The target is hydrogenase 3 maturation protease from Methanobrevibacter, modelled with this sequence: MSLESQLGDFLYSYEKLIVLGVGNVLKCDDGVGPFIIKKLKDEGIETKKIMFIDAETVPENFTGKIKKEKPSHLIIVDACLMDRQPGEIKIVNKHDFANIGISTHSMSLSFFVRYLEKDGDYRIIFVGIEPESMDYADKPTCVVENAAYEFIDTLKGIL

We start from a minibinder of 73 residues: LRGLSKEQLRRYLAISAFFHALLFIIQQKQRSPDASEEERKRYDELFVEVYEAKIRFNKAARRLAKRLERARQ

Computed backbone of the complex, before any changes:
């Protein structure tokens, strides 16, 4: 099933979407989440129904904001080691979230989702992007940057 | 957290790791096959309490870091 088809199915008839980018911008591909959010904000497509949040490495600091906004849909974007090709994009439902690969953020994100769900009935998916490198660097590798633009272009086509 | 010294940042990270360890322990106990439904409910309540404490700690640390940054020359 294509990325476009999966995102289209998830976002069908959404009332309010938040896209949350998670990661460390100083660790190369681990910064892909914030990179995506910056590019989406630069597109100027935020509305009353569409919000983009750069959470860096502290998504817990945004739980209050998310609860006040009361989104119907939440997309969490992060780099994730999934034993796939670098730049490969995988969409995972929250139920399967603990079964995706190992990342420095995966356990923190599972706690984050669990906490949010105590107060709300959110439709949540995780979008993982397989990294090529997480060495110290202040921008993603070319292959992960291309994956980021694939995600951005696909999302824009649906919204 | 730019306002924190290296020593203060190290201590902040240690406390953050401690909260994370507490949340992990709570989750492991709740997911134990030996846990009763009553025990799982109590661990769920404790998870919320510890997670909210972590949020309050993060907010306080950010406020302190801002004050320390303003105090620098």
């Amino acid at each position: 099933m294509s990325l476009e088809s999966q995102l289209g199915d998830f976002l069908y008839s959404y009332e309010k979407l938040i896209v949350l980018g998670v990661g460390n911008v100083l660790k190369c591909d681990d910064g892909v989440g914030p990179f995506i959010i910056k590019k989406l904000k630069d597109e100027g497509i935020e509305t009353k129904k569409i919000m983009f949040i750069d959470a860096e490495t502290v998504p817990e600091n945004f739980t209050g904001k998310i609860k006040k906004e009361k989104p119907s849909h939440l997309i969490i974007v992060d780099a994730c080691l999934m034993d796939r090709q670098p730049g490969e994009i995988k969409i995972v439902n929250k139920h399967d979230f603990a079964n995706i690969g190992i990342s420095t953020h995966s356990m923190s994100l599972s706690f984050f989702v669990r906490y949010l769900e105590k107060d709300g009935d959110y439709r949540i998916i995780f979008v993982g992007i397989e990294p090529e490198s997480m060495d110290y660097a202040d921008k993603p590798t070319c292959v992960v940057e291309n994956a980021a633009y694939e995600f951005i272009d696909t999302l824009k086509g649906i919204l | 957290l730019r306002g924190l010294s290296k020593e203060q940042l190290r201590r902040y990270l240690a406390i953050s790791a401690f909260f994370h360890a507490l949340l992990f322990i709570i989750q492991q106990k709740q997911r134990s096959p030996d846990a009763s439904e009553e025990e799982r409910k109590r661990y769920d309540e404790l998870f919320v309490e510890v997670y909210e404490a972590k949020i309050r700690f993060n907010k306080a640390a950010r406020r302190l870091a801002k004050r320390l940054e303003r105090a620098r020359q």

The site has two neighbouring parts. One is a helical stretch of the target that presents M107, the aromatic rings of F111, F112 and Y115, and the positive charges of R114 and K118. The other is a polar patch around the target's E60 and N61. The binder meets this surface with two helices. Every structure and every binding outcome here comes from computational prediction, and none has been measured. We compare each variant with the parent sequence, meaning the best design so far.

We begin with F47L, on the binder's second helix, where phenylalanine lies against the target's F111, R114 and Y115. Predicted binding is greatly reduced. The variant has no reliable placement on the target, perhaps because the smaller, branched leucine cannot replace a flat ring between those side chains.

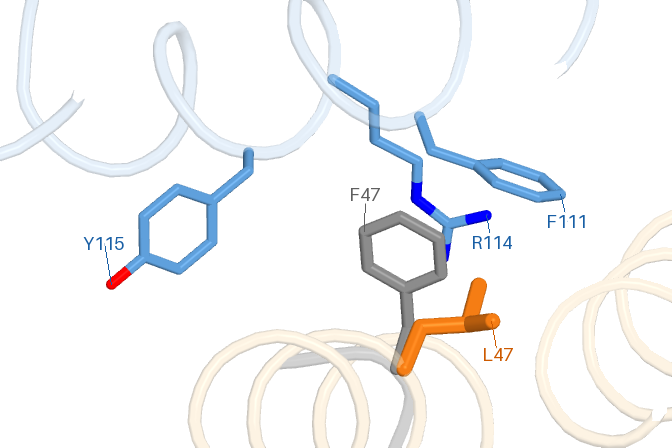
F47L laid onto the parent's pose, with the old side chain in gray, the new one in orange, and the target's F111, R114 and Y115 in blue. Each close-up shows one of several predicted models, with close polar atoms joined by dashes; some don't hold up in repeat predictions, and the text doesn't count them.

On the first helix, F24W enlarges a ring that rests on the target's M107. Predicted binding is essentially unchanged, so we keep the parent sequence. Tryptophan touches the same methionine, and its extra surface seems to add little.

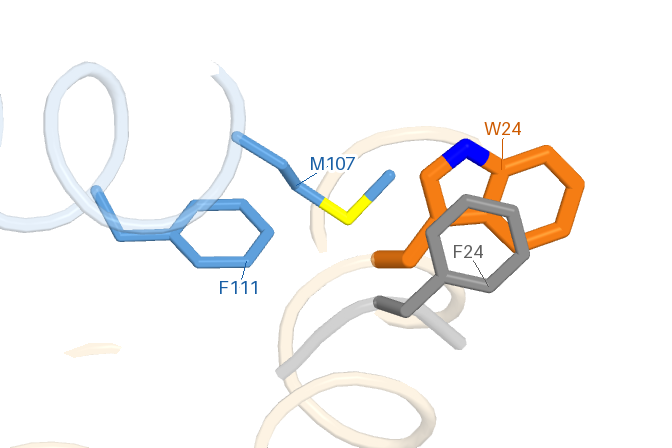
F24W beside the target's M107 and F111.

Now take D44Y, on the second helix, where aspartate forms salt bridges with the target's R114 and K118. The result is a large predicted loss. The binder's position becomes uncertain, and a likely cause is that neutral tyrosine cannot pair with those positive charges as aspartate does, though its bulk may matter too.

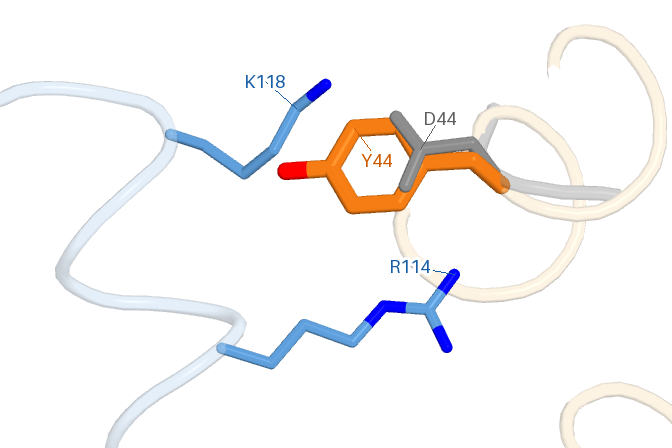
D44Y laid onto the parent's pose, with the target's R114 and K118.

Further along that helix, I55K puts lysine in place of an isoleucine that touches the target's Y115. This variant ranks lower. It has no dependable bound arrangement to inspect, but a flexible, charged side chain plausibly covers a tyrosine ring less well than a branched hydrocarbon does.

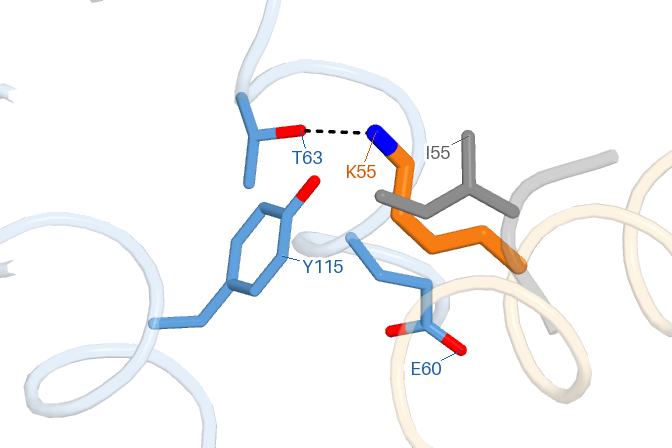
I55K with the target's E60, T63 and Y115.

F47W returns to the phenylalanine that sits against the target's F111, R114 and Y115. Predicted binding is improved, and this becomes the parent sequence. Tryptophan keeps the same partners and probably covers them more fully with its broader ring system. Elsewhere, the binder's Q27 gains a hydrogen bond to the target's R114, while the binder's F24 loses its contact with the target's M107.

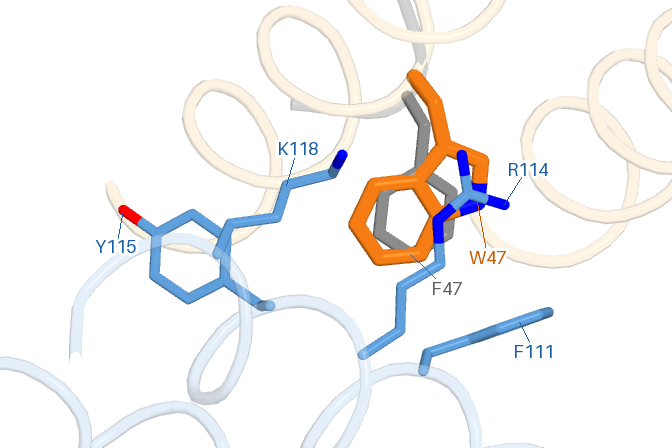
F47W among the target's F111, R114, Y115 and K118.

F24W/W47V changes both helices. The binder's F24 now only grazes the target's F111, while its W47 lies against the target's F111, R114 and Y115. The pair comes out far behind in the prediction, with no trustworthy placement. Since F24W made little difference earlier, the small valine is the likelier cause, although this variant does not separate the two.

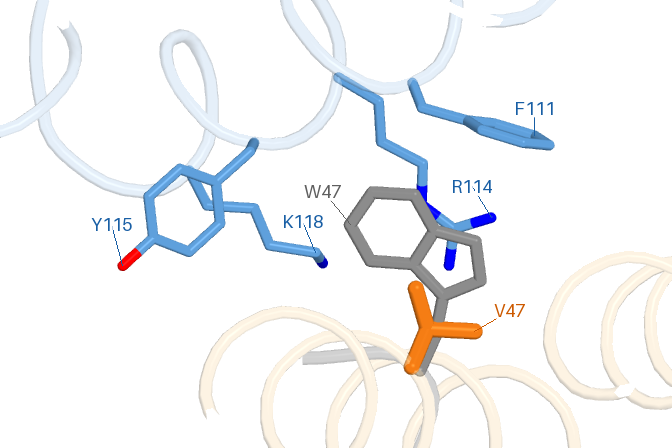
W47V laid onto the parent's pose, with the target's F111, R114, Y115 and K118.

With W47E, a negative charge replaces the ring that touches the target's F111, Y115 and positively charged R114. Predicted binding is much weaker. No clear bound arrangement emerges, which suggests that any attraction to the arginine cannot make up for the lost aromatic surface.

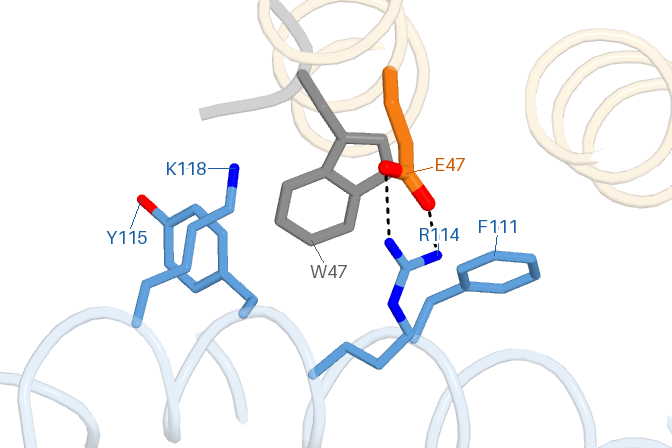
W47E with the target's F111, R114, Y115 and K118.

Let's move to the polar patch. N58S shortens a second-helix residue that hydrogen-bonds to the target's E60 and N61. This is a predicted gain, and we carry it forward. Serine keeps a hydrogen bond to E60, also nestles against it, and holds N61 through a backbone hydrogen bond. The binder's K59 now rests on the target's N61 as well. The shorter side chain may let the helix fit more closely here.

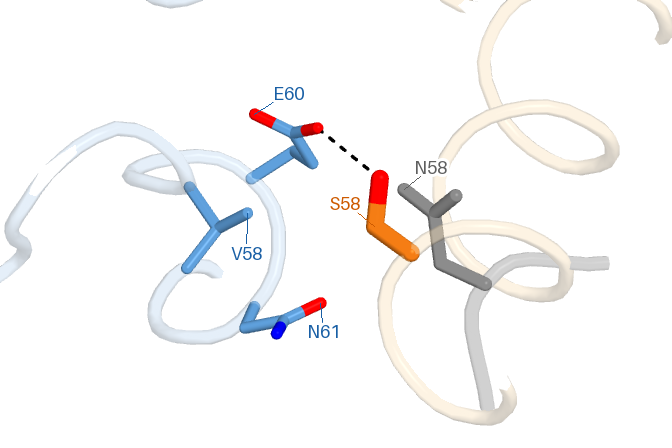
N58S beside the target's V58, E60 and N61.

W47Y/I55M exchanges one aromatic residue for another and one nonpolar residue for another. In the parent sequence, W47 touches the target's F111, R114 and Y115, and I55 touches the target's E60 and Y115. The variant ranks far lower and cannot be placed with confidence. Tyrosine's hydroxyl may be poorly accommodated, or flexible methionine may fit less well than isoleucine. We cannot assign the loss to either alone.

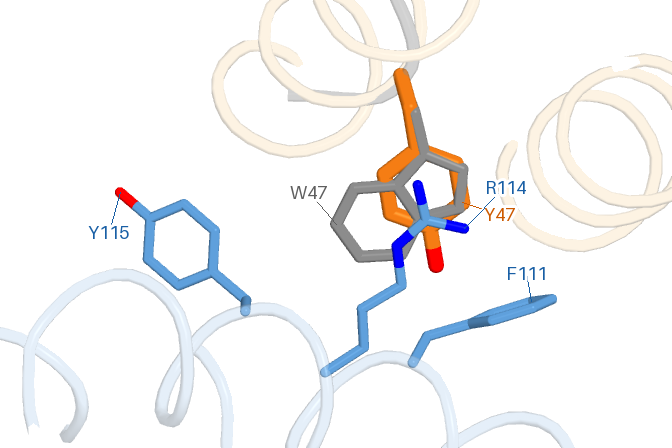
W47Y laid onto the parent's pose, with the target's F111, R114 and Y115.

F24Q puts a polar amide on the first helix, where phenylalanine just brushes the target's F111. The prediction is about level, and the parent sequence stays. Glutamine reaches the target's M107. With phenylalanine, tryptophan and glutamine faring alike, this position appears to contribute little.

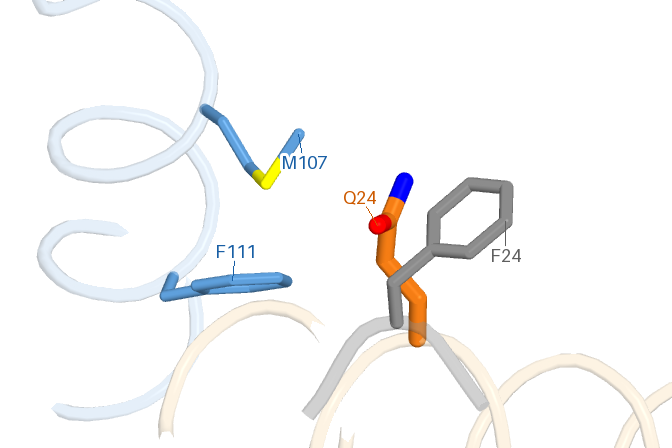
F24Q beside the target's M107 and F111.

One helical turn away, H20D replaces a histidine that lies against the target's S108 and F111. This variant comes out ahead in the prediction and becomes the parent sequence. Aspartate keeps both contacts. The binder's K54 gains a hydrogen bond to the target's S108 and trades its salt bridge with the target's E60 for simple packing. Meanwhile, the binder's Q27 and K59 stop packing against the target's F111 and N61, respectively. The new negative charge may help position the binder's K54, but these mixed changes do not clearly explain the gain.

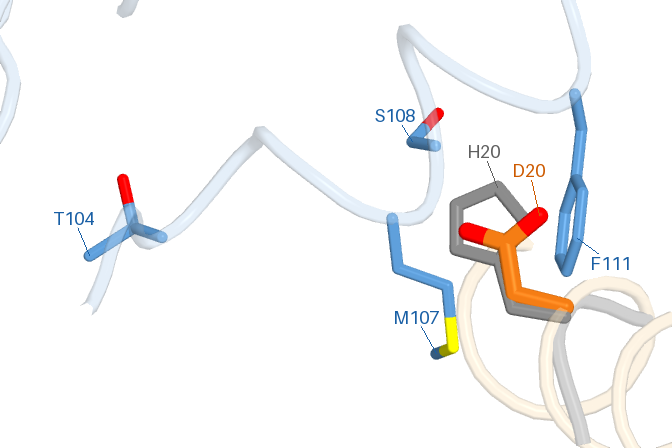
H20D with the target's T104, M107, S108 and F111.

Next comes K59H, at a second-helix lysine linked to the target's N61 by a backbone hydrogen bond. Predicted binding hardly moves, so the lysine stays. Histidine rests against N61, apparently exchanging one modest contact for another.

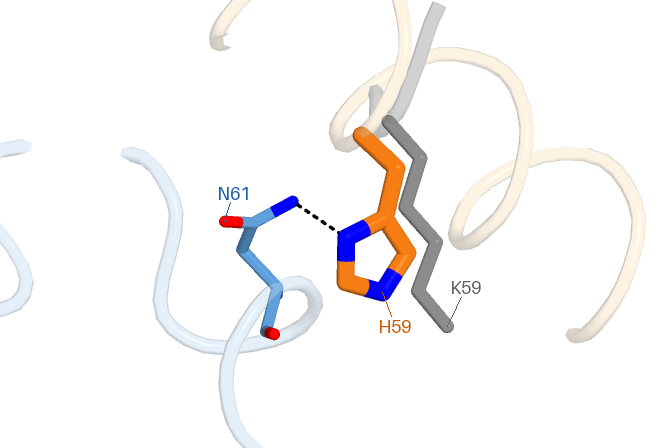
K59H beside the target's N61.

Consider Y51V, in the middle of the second helix, where tyrosine touches the target's E60, F111, F112 and Y115. Predicted binding is sharply reduced. Of those partners, valine reaches only Y115. The binder also loses the hydrogen bond from its Y12 to the target's E60, along with packing by its D20 on the target's S108 and its K54 on the target's E60. New contacts from the binder's W47 and K59 to the target's K118 and N61 do not compensate. Valine seems too short to span both parts of the site.

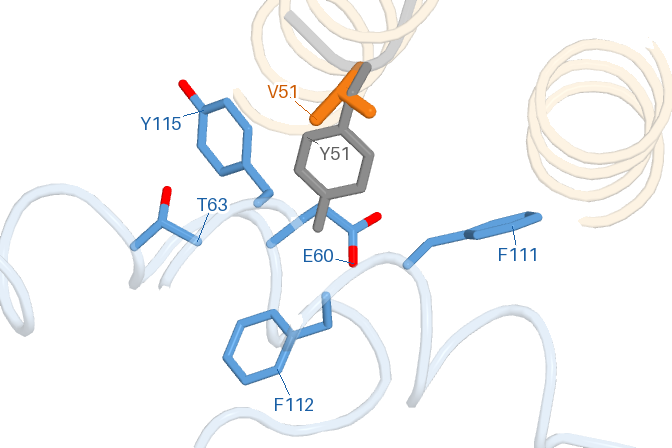
Y51V among the target's E60, T63, F111, F112 and Y115.

L13A/Y51E changes that same tyrosine, together with a first-helix leucine that only skims the target's N24 and T57. We see a large predicted loss, and the binder has no well-defined position. Glutamate would remove the ring and bring a negative charge near the target's E60, which makes it the likelier cause, though L13A is not tested alone.

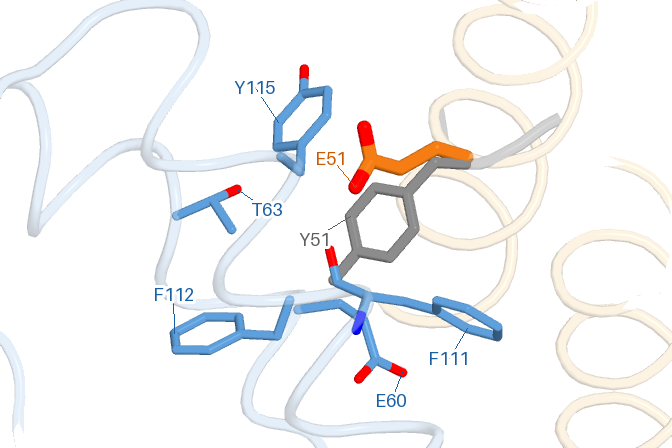
Y51E laid onto the parent's pose, with the target's E60, T63, F111, F112 and Y115.

I55S puts a small polar residue where isoleucine leans on the target's Y115. Predicted binding is weaker. Serine touches the target's E60, hydrogen-bonds to its backbone, and makes a backbone hydrogen bond with the target's N61. However, the Y115 contact is gone, as is the bond from the binder's Y12 to the target's E60. Together with the lysine result, this suggests that nonpolar cover for Y115 is worth more here than added polar contacts.

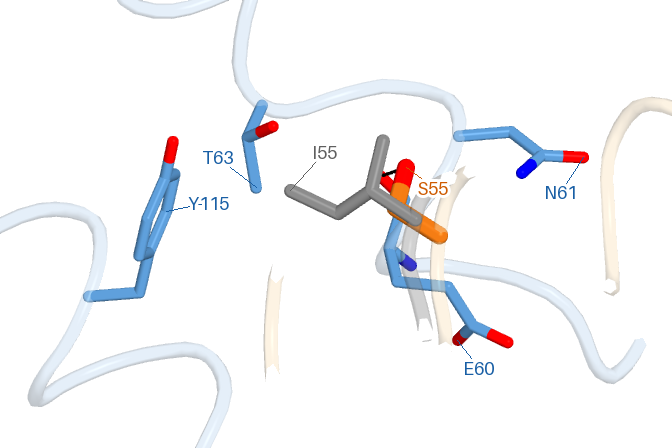
I55S with the target's E60, N61, T63 and Y115.

Y12F/R62T makes one mutation on each helix. The binder's Y12 lies on the target's V58 and hydrogen-bonds to its E60, while the binder's R62 scarcely reaches the target's N61 and F62. Predicted binding is stronger, and both mutations are kept. Phenylalanine holds the V58 contact without the hydrogen bond, threonine forms a hydrogen bond to N61, and the binder's K59 settles against N61 again. A better fit around that target asparagine may explain the gain, but neither mutation can take the credit alone.

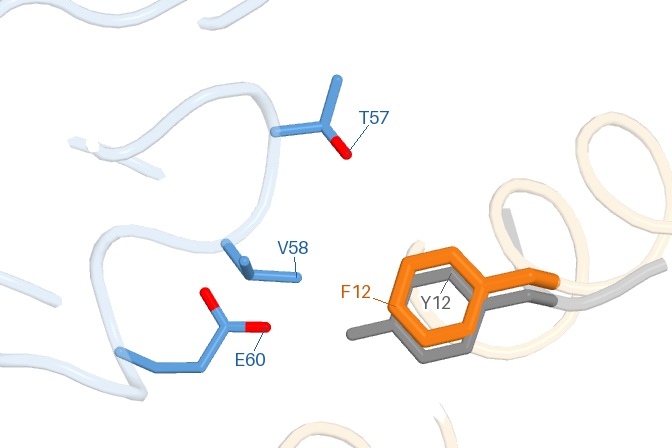
Y12F beside the target's T57, V58 and E60.

The best design of the series carries Y12F/H20D/F47W/N58S/R62T. It ranks far higher than the start, and its interface is predicted with confidence. Here is its sequence: LRGLSKEQLRRFLAISAFFDALLFIIQQKQRSPDASEEERKRYDELWVEVYEAKIRFSKAATRLAKRLERARQ

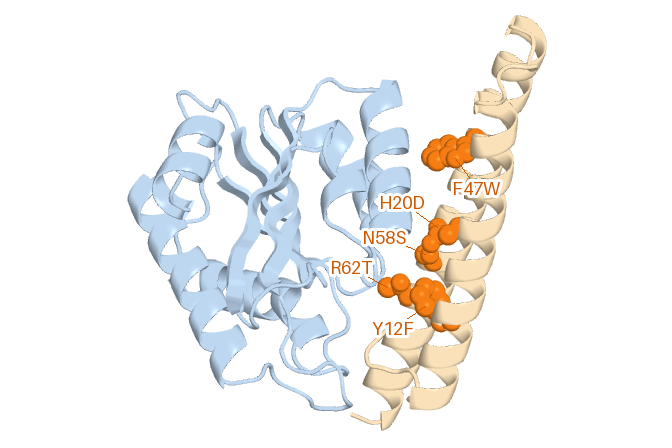
The whole final complex, with the target in pale blue, the binder in pale orange, and the side chains that differ from the start as orange spheres.

So what does this target want from a binder? The predictions favor a core on the binder's second helix, with W47 and Y51 laying large rings against the target's F111 and Y115, and I55 adding branched, nonpolar cover for Y115. Tryptophan does better than phenylalanine at binder position 47, while tyrosine there fares badly in its only test, alongside I55M. Beside this core, the predictions favor the negative charge of the binder's D44 facing the target's R114 and K118.

Toward the target's E60 and N61, they favor small hydroxyl side chains: serine at binder position 58, and threonine at 62, the latter supported only together with phenylalanine at 12. On the first helix, aspartate is preferred to histidine at position 20. Binder positions 24 and 59 tolerate the replacements tried.

The predictions argue against small, aliphatic or acidic replacements for the binder's rings at 47 and 51, against tyrosine in place of the charge at 44, and against polar or charged residues at 55, even when they bring new hydrogen bonds.